# Point mutations in a minibinder against a FeoA domain protein

The target was a FeoA domain superfamily protein from Gammaproteobacteria: MVASADFSEILPIMNASAITKTLWSLQAGDAVRVIGFDDSLPERYRVRLEEFGFHPGENVECLMTPGLGAPKLYRVSNTVFSLDDDIASCVLVQMAVSPGAAL

The starting binder had 91 residues: DEEEKFKKKYKKMVEKMKELIKDDKDKELKKLYKLAAYYSEKIENEPPSEKLFLNGMAALAQLIYYYEKKKGKKKGFFILVLKIKLKKKKQ

Computed backbone of the complex, before any changes:
Amino acid sequence: MVASADFSEILPIMNASAITKTLWSLQAGDAVRVIGFDDSLPERYRVRLEEFGFHPGENVECLMTPGLGAPKLYRVSNTVFSLDDDIASCVLVQMAVSPGAAL
Amino acid sequence: DEEEKFKKKYKKMVEKMKELIKDDKDKELKKLYKLAAYYSEKIENEPPSEKLFLNGMAALAQLIYYYEKKKGKKKGFFILVLKIKLKKKKQ
């Protein structure tokens, strides 16, 4: 096993070749599932995000990407949040896209 | 009424930003303010719509974010909350 075994072995549960991305990498219209948070995110911000509904397993949709580094809009349930790149880059997600889901 | 709460909060935030930047000569900041103020008027005077509220939210978020970065107050966490029932599009 390679030096990345910690993450590689955990990630195979989610499909080892699946792309782990961040909320910040999304484009408008993308739908993802939260898988966790980068360890660089201070705990109080992680707790706040989880209170807002960004739990592992929760579905999130990217609604708008204004550009030029401006905060993006994301929907969790019936609530829309604006997150900047510093925070959204710390929310780890997995594209749960299947051919049928795109219809 | 969540829609009415959003309108009030939006207007208050735009007024606060006007006061905070009144002596600032930054052209980009003024441009972002004008856009947020434009949406504040539309939100107050036009029939409610999801698209209108989302566009306004984006404009206000850009303004506040730019202002705070300019002042060296990098928060590392920025959020503006719009609590409305959003229907998913059938596409």

The binder's strand paired with the target's backbone at Val80 and Ser82, while its third helix covered target residues including Leu63, Met64, Pro71 and Leu73. The binder loop between them lay against target Tyr45, Asp84 and Ile87. All structures and effects described here were predicted, not measured, and may not reflect real binding.

## 1. Val81 to Ser

Predicted binding after mutation of Val81 to Ser was on par with that of the starting design, which remained the running best. Serine kept this strand position's contact with target Phe81. Elsewhere, binder Lys74 and Lys85 reached target Asp84 and Asn78, respectively, while binder Leu86 left target Arg75.

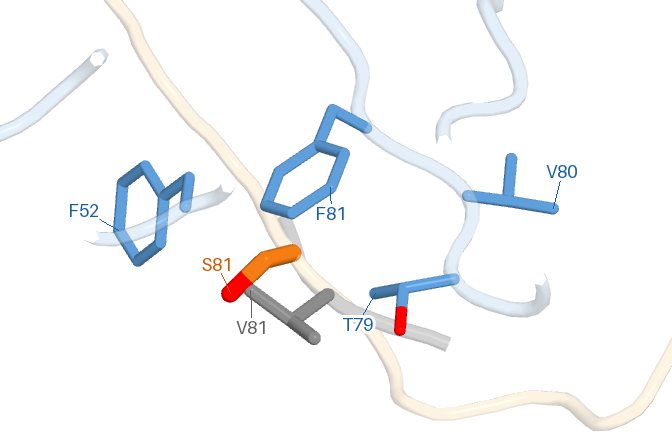
Val81 to Ser, with the old side chain gray, the new one orange, and target Phe52, Thr79, Val80 and Phe81 blue. Only one of the repeated predictions is pictured each time, with dashes for its possible hydrogen bonds; the text follows the consensus of the predictions, so the two can differ.

## 2. Phe78 to Ser

Bearing Phe78 to Ser, the binder was predicted to bind with about unchanged strength, and the mutation was not kept. This loop residue lost its contacts with target Pro71, Ser82 and Asp84, and binder Leu80 lost its backbone hydrogen bond to target Ser82. The contacts did not explain why this cost so little.

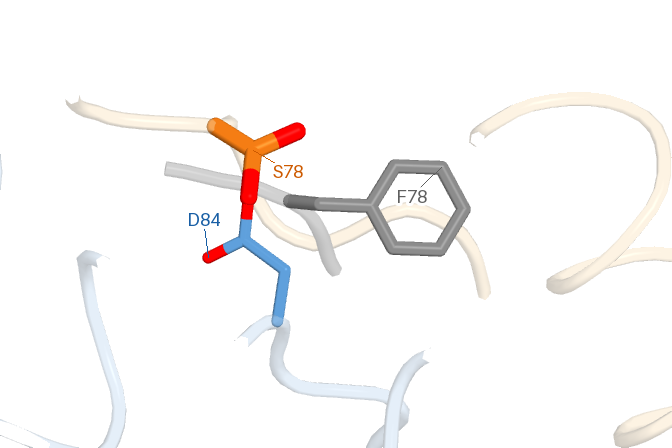
Phe78 to Ser near target Asp84, with the old binder laid onto the new pose.

## 3. Tyr65 to Arg

The binder was changed by Tyr65 to Arg, and modelled binding was impaired. On the third helix, tyrosine had rested against target Pro71 and Asp84. Arginine formed a salt bridge with Asp84 but left Pro71, suggesting that an aromatic ring against proline was worth more than the charge pair. Tyrosine stayed.

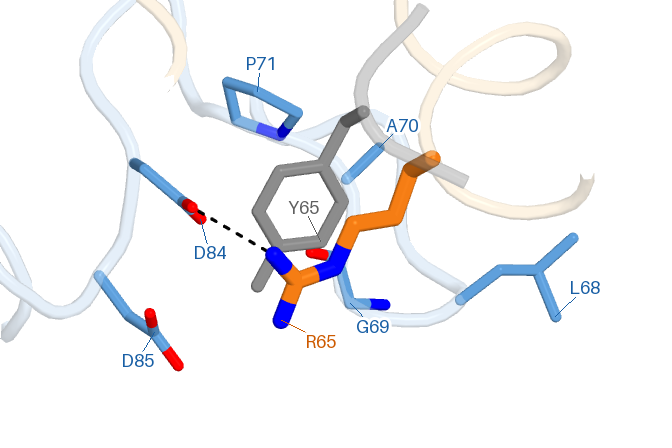
Tyr65 to Arg with target Ala70, Pro71, Asp84 and Asp85.

## 4. Phe77 to Pro

Phe77 to Pro was expected to strengthen the complex, and this design became the running best. Proline preserved the loop's contacts with target Tyr45 and Ile87 and added Asp86, while binder Lys74 gained a salt bridge to target Asp84. Proline restricts the backbone and may have steadied the loop, outweighing losses such as binder Ile79's contact with target Phe52.

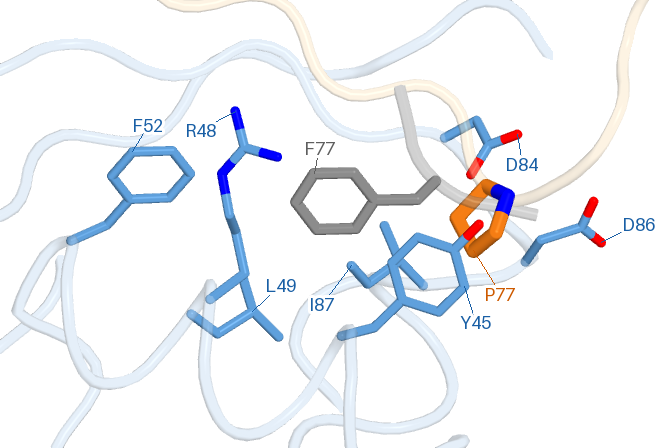
Phe77 to Pro with target Tyr45, Phe52, Asp84, Asp86 and Ile87.

## 5. Val81 to Ser

With Pro77 in place, the affinity of the Val81 to Ser variant was estimated to be close to that of the running best. Valine had touched target Phe52 and Phe81, whereas the smaller serine reached only Phe81. The Phe52 contact seemed dispensable, but the mutation was not adopted.

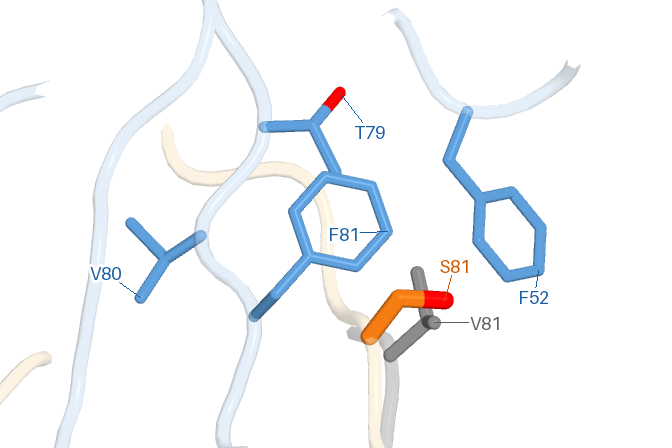
Val81 to Ser with target Phe52, Thr79, Val80 and Phe81.

## 6. Ala61 to Tyr

For Ala61 to Tyr, computed binding worsened greatly. Alanine, on the third helix, had only grazed target Pro71 and Ser82. Tyrosine pressed against Ser82, while binder Phe78 lost both of those residues and binder Ala58 lost target Leu73. The large ring probably crowded its neighbors, and alanine was retained.

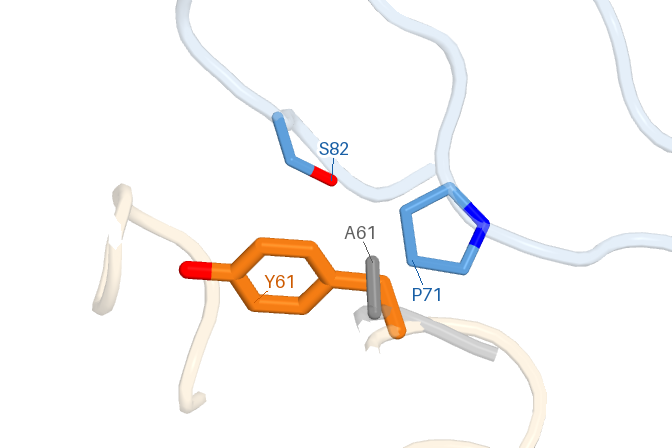
Ala61 to Tyr beside target Pro71 and Ser82.

## 7. Ala61 to Met

Predicted binding after Ala61 to Met was far worse than that of the running best, which stood. Methionine also met target Ser82, again separating binder Phe78 from it and binder Ala58 from target Leu73. Even a flexible side chain appeared too large for this space.

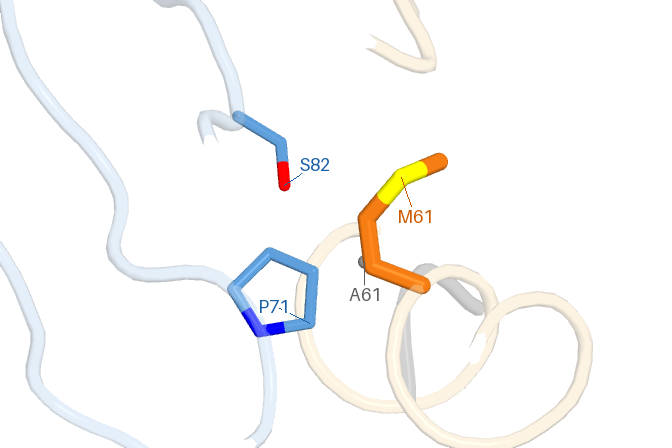
Ala61 to Met beside target Pro71 and Ser82.

## 8. Leu82 to Phe

Carrying Leu82 to Phe, the binder was predicted to bind more strongly and became the running best. In the previous best, leucine had only brushed target Val80. Phenylalanine lay against it and restored the backbone hydrogen bond seen at the start. Firmer strand pairing plausibly outweighed the helix's lost contacts with target Leu73 and Phe81.

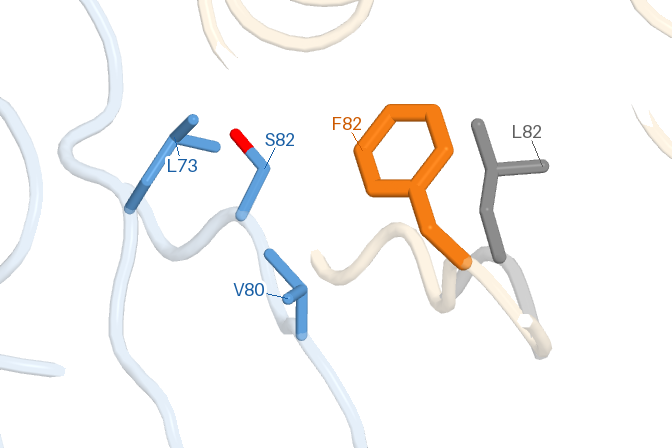
Leu82 to Phe with target Leu73, Val80 and Ser82.

## 9. Gln62 to His

Gln62 was changed to His, with no net effect on modelled binding. From the third helix, glutamine had touched target Pro66 and Ala70, and histidine kept only Ala70. Binder Ala58 regained target Leu73, perhaps compensating. Glutamine was retained.

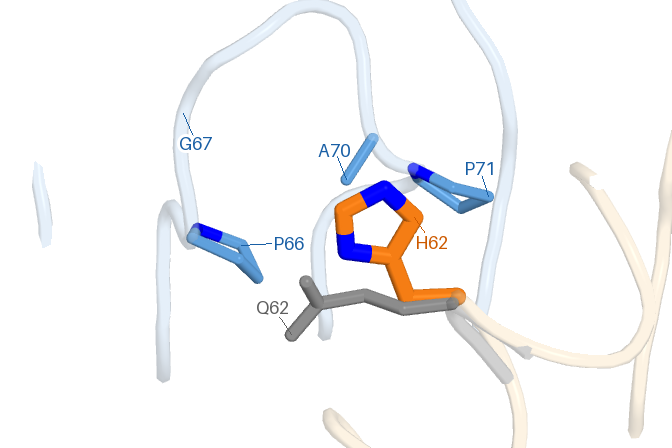
Gln62 to His with target Pro66, Gly67, Ala70 and Pro71.

## 10. Leu86 to Tyr

Leu86 to Tyr was expected to leave the complex about as stable, and was not kept. Either side chain at this loop position only skimmed target Arg75. Elsewhere, the helix gained contact with target Leu73, while binder Phe82 lost its packing against target Val80.

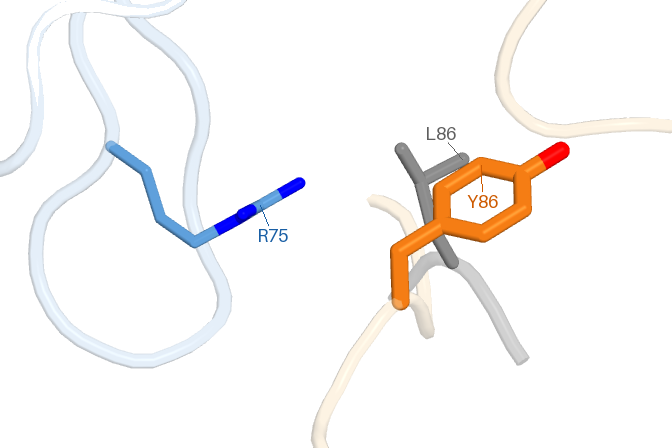
Leu86 to Tyr near target Arg75.

## 11. Phe78 to Tyr

The affinity of the Phe78 to Tyr variant was estimated to be far lower than that of the running best, so phenylalanine stayed. Tyrosine kept target Pro71 and the backbone's hydrogen bonds to Asp84 but lost Ser82, and binder Phe82 no longer rested against target Val80. Since serine had been tolerated in an earlier background, the likelier problem was fitting an extra hydroxyl at the ring's tip.

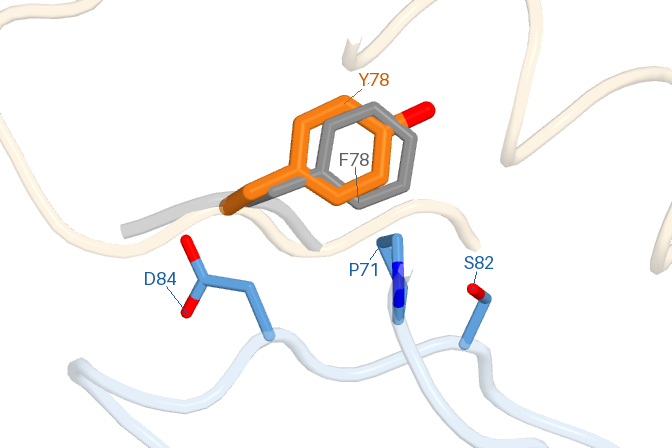
Phe78 to Tyr with target Pro71, Ser82 and Asp84.

## 12. Lys74 to Ile

With Lys74 to Ile, computed binding worsened sharply, and lysine was retained. This loop lysine had formed salt bridges with target Asp84 and Asp86, whereas isoleucine made no lasting contact. New hydrogen bonds from binder Gln62 to the backbone of target Gly67 and Leu68 apparently could not replace the charge pairing.

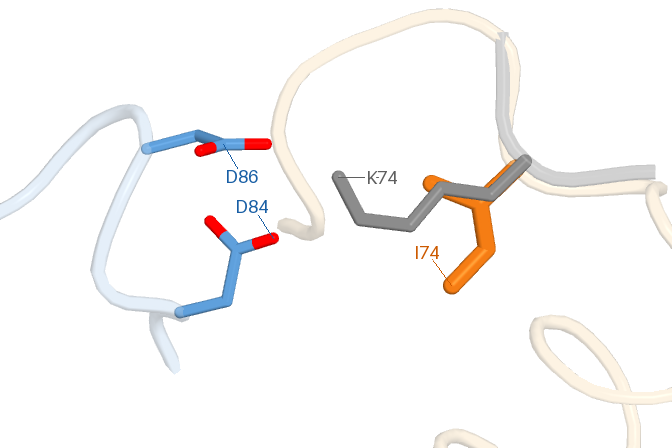
Lys74 to Ile near target Asp84 and Asp86.

## 13. Val81 to Ser

With Pro77 and Phe82 both present, predicted binding after Val81 to Ser was better than that of the running best, and the mutation was carried forward. Serine again kept target Phe81 and lost Phe52. This time binder Ile84 regained its backbone hydrogen bond to target Asn78 and settled against Val80, although binder Pro77 and Phe82 lost packing against target Asp86 and Val80, respectively. The benefit may have come from better seating just beyond the strand, rather than from serine's own contacts.

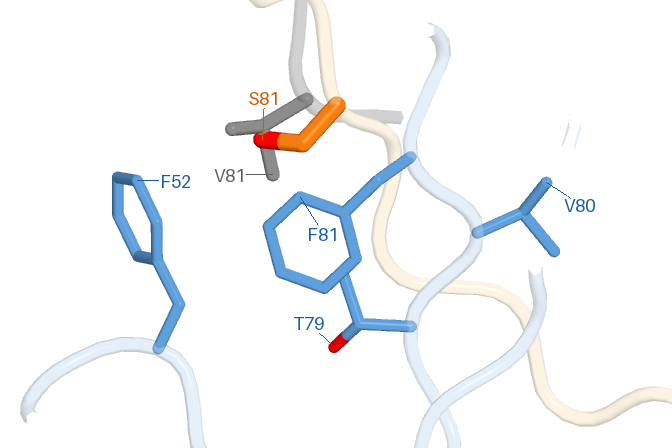
Val81 to Ser among target Phe52, Thr79, Val80 and Phe81.

## 14. Leu86 to Thr

Bearing Leu86 to Thr, the binder was predicted to bind about as strongly as the running best, which was kept. Leucine by now had no stable contact, and threonine only grazed target Arg75 and Asn78, probably too lightly to matter.

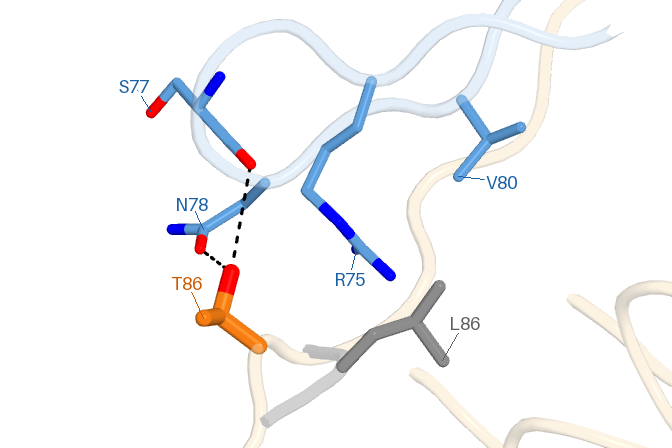
Leu86 to Thr with target Arg75, Ser77, Asn78 and Val80.

## 15. Leu86 to Ile

Leu86 was changed to Ile, and no net effect on modelled binding followed. Neither isomer held a contact with the target, consistent with a position at the margin of the interface. Leucine stayed.

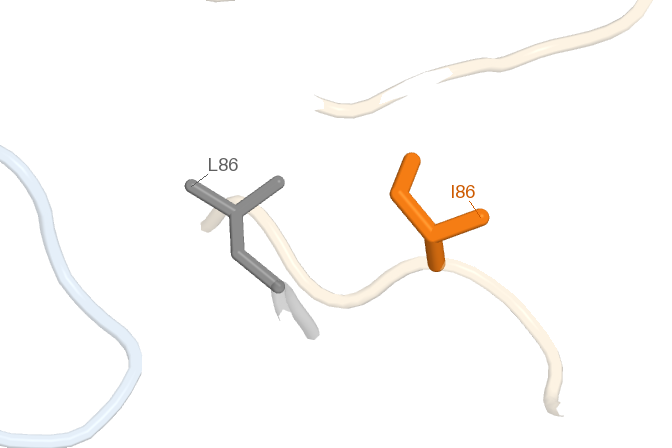
Leu86 to Ile, with the old binder laid onto the new pose and no target residue close enough to draw.

## 16. Gln62 to Tyr

Gln62 to Tyr was expected to leave the strength of the complex essentially unchanged, and was not adopted. Like histidine, tyrosine kept target Ala70 and lost Pro66, suggesting that the Pro66 contact contributed little.

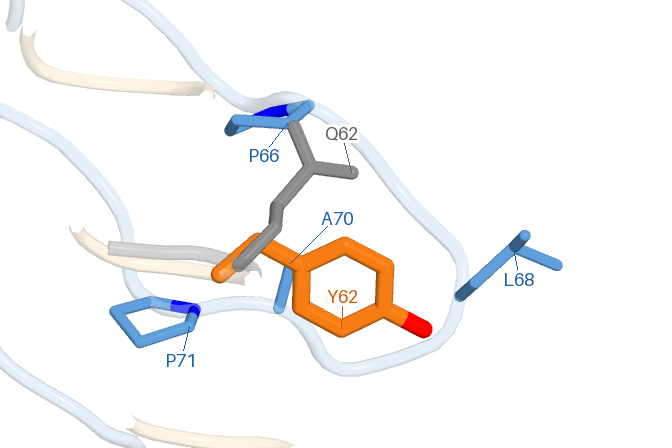
Gln62 to Tyr with target Pro66, Leu68, Ala70 and Pro71.

## 17. Glu50 to Gly

The affinity of the Glu50 to Gly variant was estimated to be close to that of the running best, so glutamate stayed. Glycine removed a salt bridge from the third helix to target Arg75. Water competes for exposed charges, which may explain why the pair was dispensable.

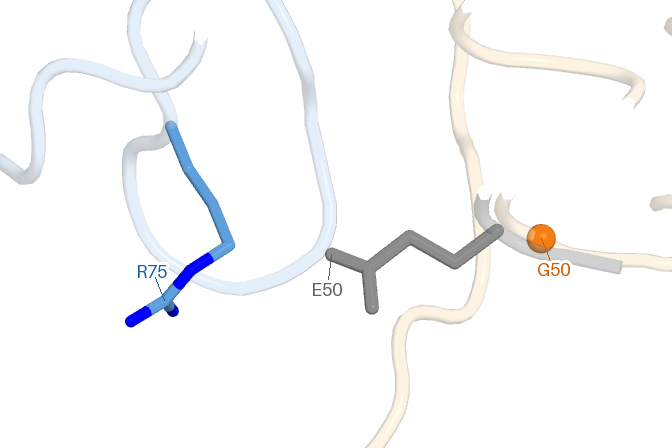
Glu50 to Gly near target Arg75.

## Final design and target preferences

Design 13 was the best overall, with far better predicted binding than the start and a confidently modelled interface. It combined Phe77 to Pro, Leu82 to Phe and Val81 to Ser: DEEEKFKKKYKKMVEKMKELIKDDKDKELKKLYKLAAYYSEKIENEPPSEKLFLNGMAALAQLIYYYEKKKGKKKGPFILSFKIKLKKKKQ

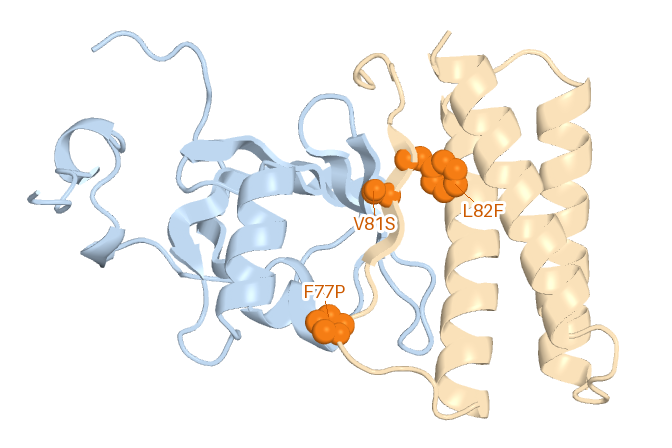
The final complex, with the target pale blue, the binder pale orange and the side chains changed from the start as orange spheres.

The predictions favored a binder whose backbone, from residue 78 to 84, paired with target Asp84, Ser82, Val80 and Asn78. In and beside that segment they preferred proline at binder position 77, phenylalanine at 82 and serine at 81, which helped only once the other two were present. Nonpolar binder residues Leu54, Met57, Ala58 and Ile79 covered the target's hydrophobic surface, although none was varied.

The predictions also favored a positive side chain at binder position 74 facing target Asp84 and Asp86, an aromatic ring at 65 against target Pro71, and a small residue at 61. Binder positions 50, 62 and 86 tolerated the substitutions tried. The changes to avoid were added bulk at 61, arginine at 65, loss of the charge at 74 and tyrosine at 78.